The target is an SDR family NAD(P)-dependent oxidoreductase from Marinobacter.

Target sequence, possibly one domain of the protein: MAAPVALITGAAHRLGAHTAETLHGRGWNVVIHYRSRQEQARQLIDKLNRERADSATSAQADLTNPEDLARLAKTACEHWQRLDGLVNNASVFYPNPTKSATEDDWQEIMGANLKAPFFLLQHCLPALKKSSGAVVNLIDIYSEKPLKDHPLYCASKAGLAALTRSWAKDLADV

Starting minibinder sequence: MRRPVLIELRLSRDGRSATIRLYDSEGDVIAEGRAPIERAVDYALEVLIAGDPEAAAELLRRIRRR

Backbone model:
Amino acid sequence: MAAPVALITGAAHRLGAHTAETLHGRGWNVVIHYRSRQEQARQLIDKLNRERADSATSAQADLTNPEDLARLAKTACEHWQRLDGLVNNASVFYPNPTKSATEDDWQEIMGANLKAPFFLLQHCLPALKKSSGAVVNLIDIYSEKPLKDHPLYCASKAGLAALTRSWAKDLADV
Amino acid sequence: MRRPVLIELRLSRDGRSATIRLYDSEGDVIAEGRAPIERAVDYALEVLIAGDPEAAAELLRRIRRR
Repeated sequence: MAAPVALITGAAHRLGAHTAETLHGRGWNVVIHYRSRQEQARQLIDKLNRERADSATSAQADLTNPEDLARLAKTACEHWQRLDGLVNNASVFYPNPTKSATEDDWQEIMGANLKAPFFLLQHCLPALKKSSGAVVNLIDIYSEKPLKDHPLYCASKAGLAALTRSWAKDLADV
Repeated sequence: MRRPVLIELRLSRDGRSATIRLYDSEGDVIAEGRAPIERAVDYALEVLIAGDPEAAAELLRRIRRR
């Protein structure tokens, strides 16, 4: 009878916010992750909580920061003492031509798009197993058909696609 | 004991549509469908909400048939 809970990364804006609103309209409680869009996150939380009290909360995190990531997972799993869905929607997208791409580009793009989904799942897995929950990974066609001057982005999405297939095999039995 | 459901949304080049895929325990695709992006997201969420791989597979088969 308790409402199911979802963590949506990058949820203050655009597709992430739509995802959060749709789940909320179906009776889910939502944890709205954001990095920098504090005002938009606040407005969304206020809207959802007016519709149903204590049904939405936000969590600020830099997904490239391991301590932030651990804290985000802890908040999501503990706020309502369950986690039923993880939506890896946050994505960093900008050009990174091979000849000029930097170590910082690597850390930001690979960190947010690939590394964070992996470790966020690892942190959330006990709760997701308990609820028999689900993970939604947003990838794109560039994982198979590269976009010019975006090698790090394309690699990060190809990696996430590979992780999705790996998790389907490795986690299906738990 | 239901297993976690793994759902892939693969966005198109222009971001206006997506393929939704559902995987079985062997890592094989058991169902997939294509739809405009907002509809594809809604379908993926219906799979998430259902929590039942068979119901999810039937939903995706309906998307393919239009």

All structures and outcomes here are computed rather than measured, with each effect judged by comparing how the predicted interfaces score.

## Variant 1: I7L

Binder I7, in the first strand, forms backbone hydrogen bonds with target V135 and N137 and rests against V136. Its replacement with leucine scores level with the parent, the best design so far, and is not kept.

L7 retains the bond to N137 but loses the other contacts, and binder L9 also leaves V136. These particular contacts appear to have some slack.

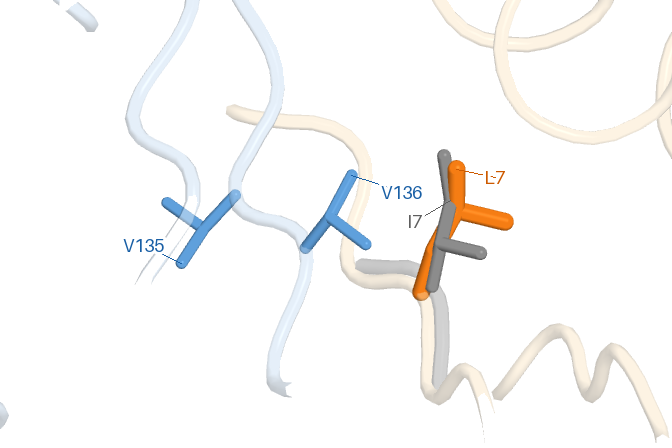
Binder I7L beside target V135 and V136, with the old side chain in gray, the new one in orange and target residues in blue. Here and below, any dashes link polar atoms that lie close in one sampled model; only those that persist from model to model count as bonds in the text.

## Variant 2: I7M, L11I

I7 becomes methionine, and binder L11, which pairs with the backbone of target I139 and I141 and touches D140, becomes isoleucine. The ranking is essentially unchanged, and the parent stays.

M7 reproduces the isoleucine's contacts. I11 keeps its backbone bonds but loses D140, while binder L9 loses target V136. Strand pairing relies on main-chain atoms, which may explain the tolerance.

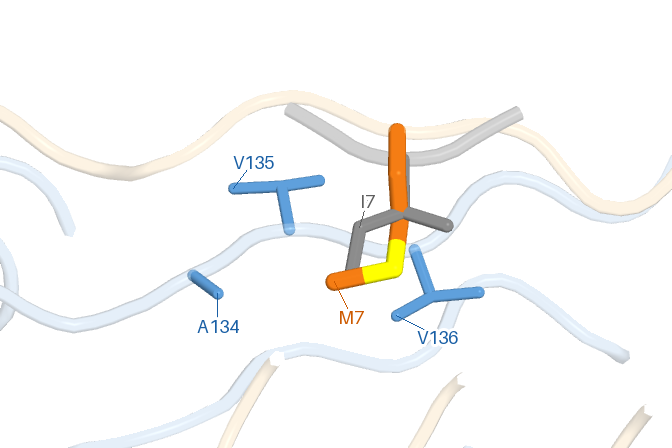
Binder I7M with target A134, V135 and V136.

## Variant 3: L9A, S12Q, Y23R, S25A

Binder L9 contacts target V136 and L138 and pairs with N137 and I139, while binder Y23 lies against target T164, R165 and A168. The two loop serines only graze the target. The calculation has no preference between variant and parent, so nothing is carried forward.

A9 keeps only the I139 bond, and R23 sits by the like-charged target R165. A25 gains a backbone hydrogen bond to target K169, which might offset those apparent costs.

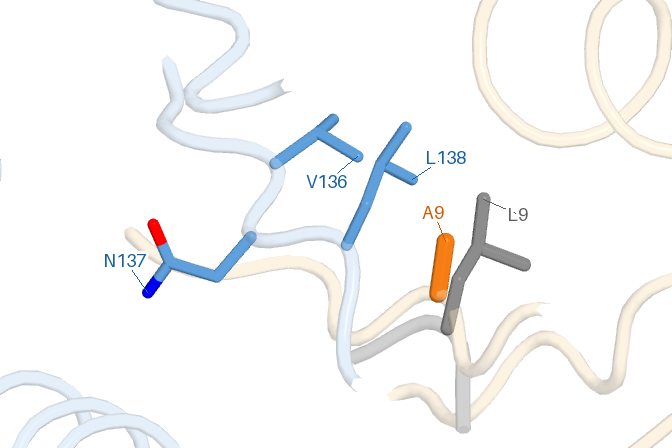
Binder L9A opposite target V136, N137 and L138.

## Variant 4: L9M, R10H

L9 is replaced along with binder R10, which lies across target I139, D140 and I141 and forms a salt bridge with E144, close to the positive R165. This variant ranks alongside the parent and is set aside.

M9 reaches target L15, and H10 touches I141 and hydrogen-bonds to its backbone. Losing the salt bridge may be balanced by these new contacts and by less repulsion from R165.

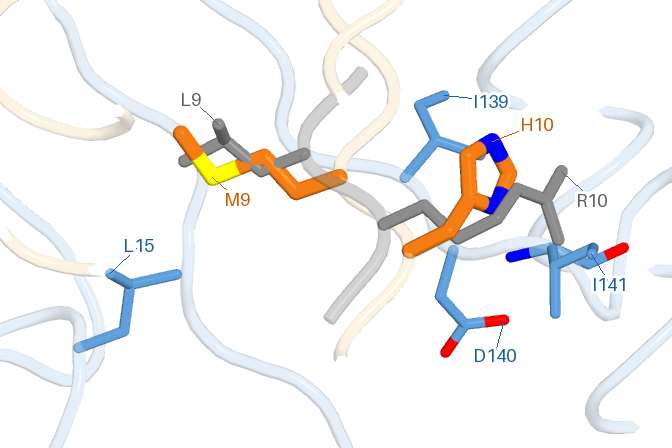
Binder R10H and L9M near target L15, I139, D140 and I141, with the old binder superimposed on the new pose.

## Variant 5: I7A

Alanine removes most of the binder side chain that meets target V136. No real change in binding is predicted, and the parent is retained.

A7 loses that contact but preserves the backbone bonds to target V135 and N137. This suggests that the isoleucine side chain contributes little here.

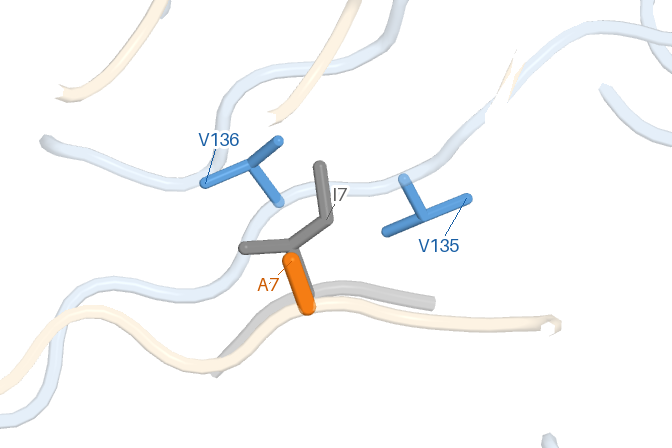
Binder I7A next to target V135 and V136.

## Variant 6: M1H, S12F

Both replacements fall in binder loops, where M1 has no consistent partner and S12 only brushes target I141. The variant scores about the same as the parent and is not adopted.

Neither new ring engages the target further, although binder V5 gains contact with target A134. Both positions seem peripheral.

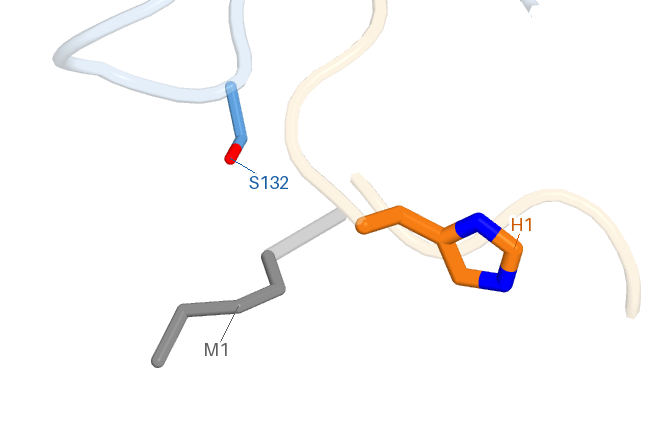
Binder M1H with target S132.

## Variant 7: R3W, S25W

Tryptophan replaces binder loop residues R3, which contacts target A172, and S25, which skims A168, K169, A172 and D173. The pair is neither favored nor disfavored, leaving the parent in place.

W3 makes no lasting contact, while W25 settles against A172. One contact with this alanine has apparently been traded for another.

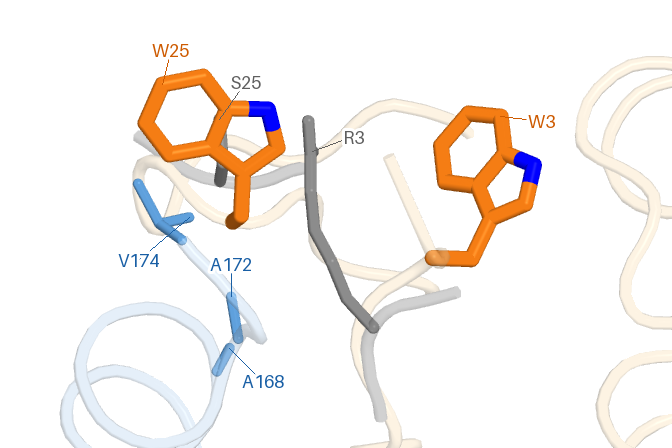
Binder R3W and S25W near target A168, A172 and V174, with the old binder superimposed on the new pose.

## Variant 8: R3M, L9Y, L45K, E46K

Besides R3, next to target A172, and L9, next to V136 and L138, two residues of the binder's first helix change. L45 lies against target T19, T22 and L23, and E46 forms a salt bridge with target R26. The variant ranks worse than the parent and is dropped.

The binder can no longer be placed reliably, so its new contacts are unknown. Plausible costs include a bulky polar ring at position 9, a charge facing L23 and repulsion from R26, but none is isolated.

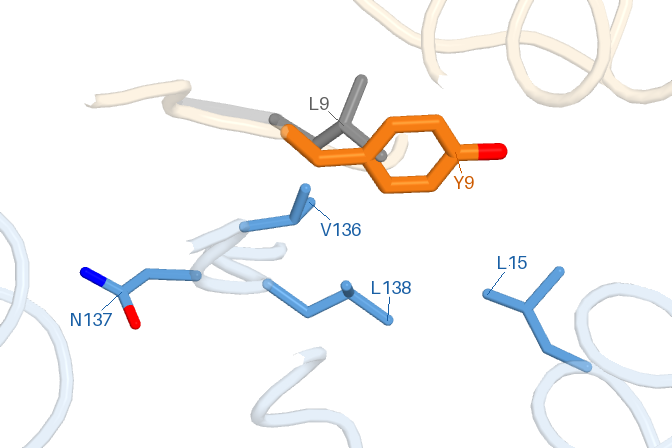
Binder L9Y with target L15, V136, N137 and L138.

## Variant 9: L9H, E46A

Histidine replaces the binder leucine facing target V136 and L138, and alanine replaces the glutamate paired with target R26. The calculation disfavors this combination, so the parent stands.

The predicted placement is again too uncertain to read contacts from. A polar ring may suit these nonpolar neighbors poorly, and alanine cannot form the salt bridge; either could account for the decline.

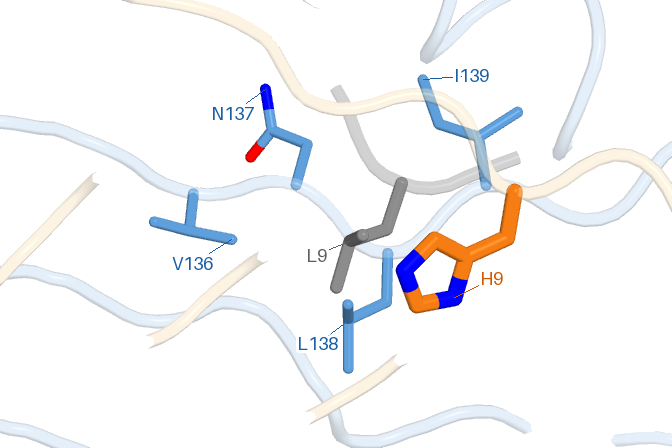
Binder L9H beside target V136, N137, L138 and I139.

## Variant 10: P4I

Binder P4, in the loop before the first strand, makes only glancing contact with target G133 and L171. With isoleucine here, the variant scores far above the parent and becomes the new parent.

I4 nestles against target L128, K129 and L171, and neighboring binder V5 gains contact with target A134. The branched side chain probably covers nonpolar surface that proline's ring cannot reach. Removing proline's backbone restraint may also help the strand settle.

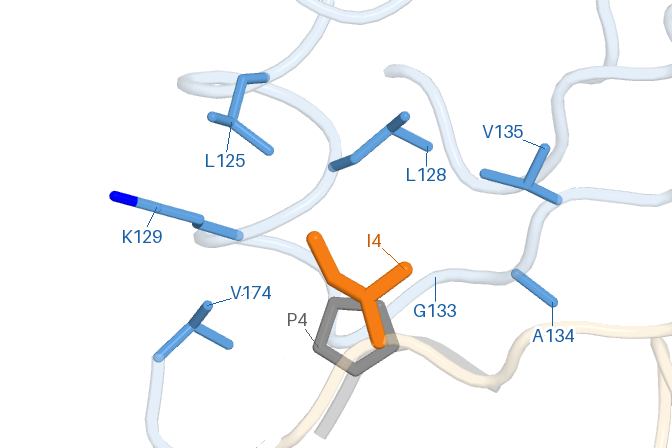
Binder P4I among target L125, L128, K129, G133 and A134.

## Variant 11: I7W

Tryptophan replaces binder I7, the paired strand residue that meets target V136. The result is expected to be a much weaker binder and is discarded.

W7 keeps the backbone bonds and the V136 contact, and binder R10 comes near the like-charged target R165. These contacts do not readily explain so large a drop. Since leucine, methionine and alanine are tolerated in the earlier parent, the indole may simply be too bulky.

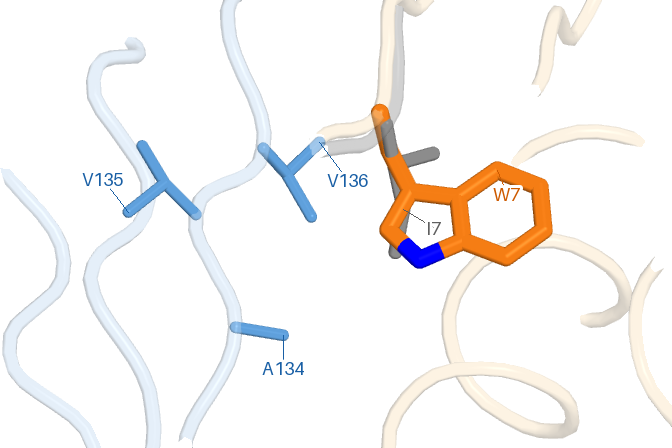
Binder I7W against target A134, V135 and V136.

## Variant 12: V5K, L45I

Binder V5 pairs with the backbone of target G133 and V135 and touches A134, while binder L45 faces target T19, T22 and L23. Together, the replacements are predicted to strengthen binding greatly, and both are carried forward.

K5 and I45 keep the same partners, and binder L48 loses target A134, so the contacts leave the gain unexplained. This variant alone cannot apportion the credit.

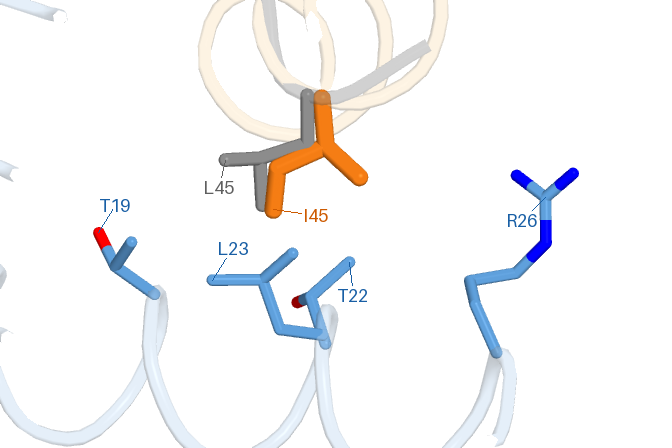
Binder L45I facing target T19, T22, L23 and R26.

## Variant 13: M1S, D24L, E26D, L48M

In the parent, M1 and D24 lie at the fringe of the interface, E26 forms a salt bridge with target K169, and L48 contacts target W28 and V136. The variant ranks better and takes over as parent.

M48 keeps those partners and adds target L23, V87 and A134. S1, L24 and D26 make little or no contact, and the K169 salt bridge disappears, as does one between binder R21 and target E144. Flexible methionine may fit the hydrophobic patch more fully, although its effect is not separated from the other replacements.

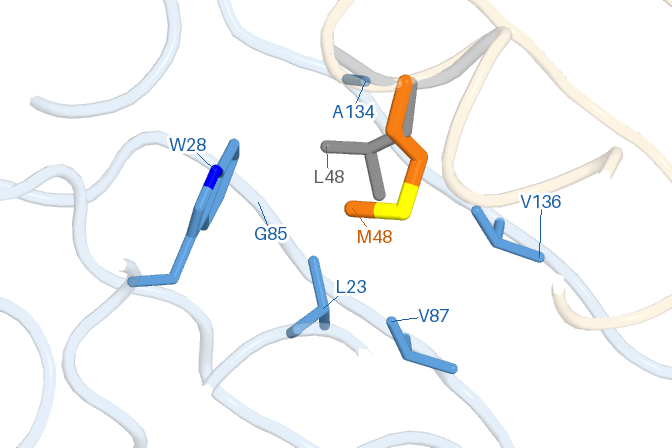
Binder L48M among target L23, W28, G85, V87, A134 and V136.

## Variant 14: K5V

Binder K5, bonded to the backbone of target G133 and V135 and touching A134, reverts to valine. This scores below the parent, so lysine stays.

Valine makes the same contacts, which therefore offer no explanation. The reversion does suggest that lysine contributes to the gain in variant 12, perhaps through its charge or its greater compatibility with solvent.

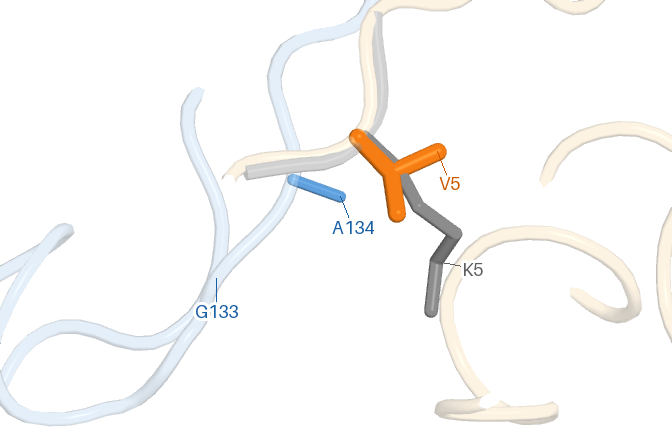
Binder K5V beside target G133 and A134.

## Variant 15: I4V, L9N, D28S, I37S

Binder I4 now contacts target L128, K129 and A134, L9 meets target L138, and I37 meets target L15. Binder D28 has no regular partner. The calculation strongly disfavors the variant, and the parent is kept.

V4 only grazes A134, and S37 loses L15. N9 preserves the strand pairing but sets a polar amide against L138. Reduced hydrophobic burial at several sites is a likely cause, with no single replacement demonstrably responsible.

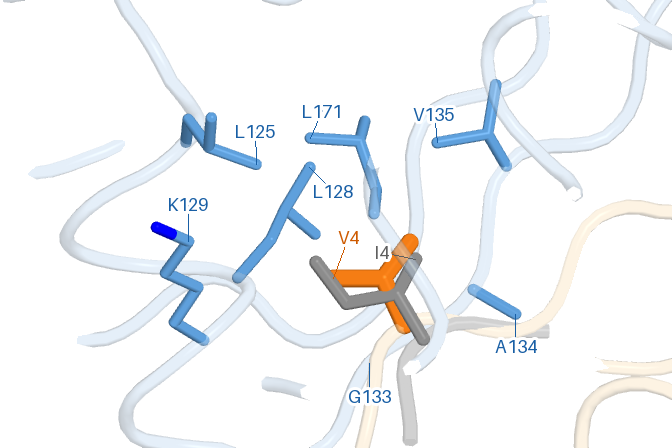
Binder I4V with target L125, L128, K129, A134 and L171.

## Variant 16: R2F, R13K

In the binder's loops, R2 lightly touches target S132 and D173, and R13 leans on target Y142. Replacing them leaves the ranking about where it was, and neither change is retained.

F2 gains contact with target K129, and K13 still meets Y142, as another long, positive side chain might. The added contact near the terminus brings no evident net benefit.

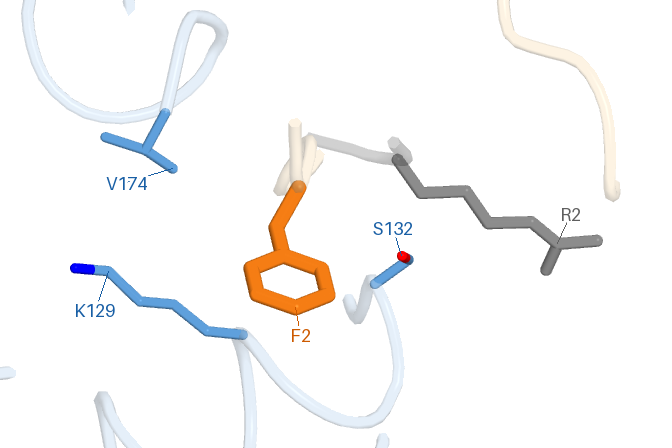
Binder R2F near target K129, S132 and V174, with the old binder superimposed on the new pose.

## Variant 17: G27F

Binder G27 sits in a loop just within reach of target A168 and K169. Phenylalanine here is predicted to weaken binding, so glycine remains.

F27 finds no stable partner, and binder R10 approaches the positive target R165. Glycine permits backbone angles that other residues resist, so the loop may depend on it for its shape.

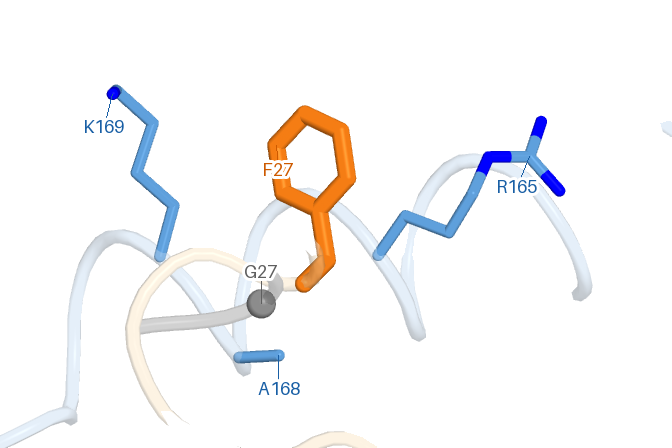
Binder G27F near target R165, A168 and K169.

## Variant 18: D26E, I37V, E46A, I49V

Binder D26 skirts target A168, K169 and A172. In the binder helix, I37 contacts target L15, E46 pairs with target R26, and I49 contacts target W28. The variant ranks worse than the parent and is not taken up.

Binder E26 stays marginal, both valines keep their partners, and V49 also reaches target R26. A46 loses the salt bridge, a plausible cause given that E46 is also replaced in variants 8 and 9, though never alone.

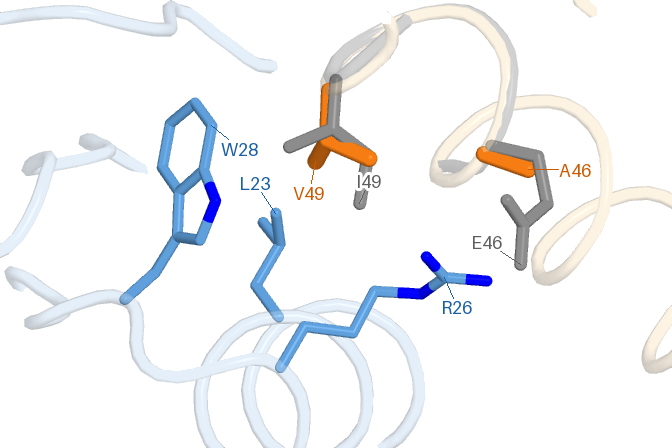
Binder I49V and E46A with target L23, R26 and W28.

## Final design and target preferences

Variant 13 is the best design overall. It carries M1S, P4I, V5K, D24L, E26D, L45I and L48M, ranks far better than the starting design, and has a confidently predicted interface.

Final sequence: SRRIKLIELRLSRDGRSATIRLYLSDGDVIAEGRAPIERAVDYAIEVMIAGDPEAAAELLRRIRRR

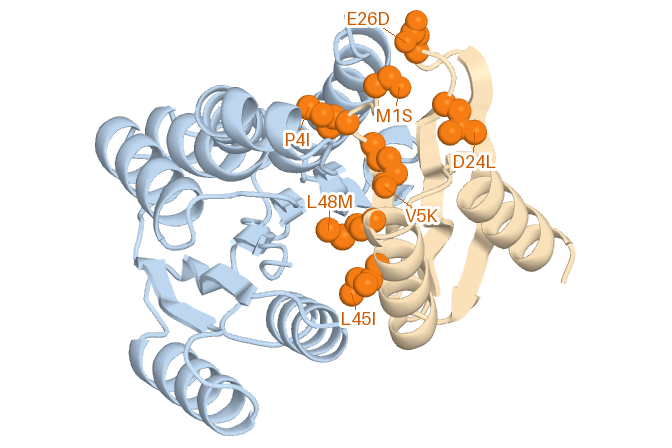
The final complex, with the target in pale blue, the binder in pale orange and side chains that differ from the start as orange spheres.

The predictions favor a binder strand whose positions 5, 7, 9 and 11 pair with the target backbone from G133 to I141. Just before it, isoleucine at position 4, against target L128 and K129, gives the clearest gain from a single replacement. Lysine is preferred over valine at position 5. Position 7 accepts small or medium nonpolar side chains, as position 9 appears to do. Binder L6 and Y23 cover the target helix around A168, although variants that replace Y23, or R10 with its salt bridge, score no worse.

On the binder helix, the predictions favor nonpolar residues at positions 37, 41, 45, 48 and 49, facing the target surface from L15 to W28. The best design has isoleucine at 45 and methionine at 48, each introduced with other replacements, and keeps glutamate at 46 opposite target R26.

The calculation argues directly against tryptophan at binder position 7 and phenylalanine in place of G27. With less certainty, because the evidence comes from combined replacements, it also disfavors polar residues at 9, 37 or 45, a shorter side chain at 4, and loss of the negative charge at 46.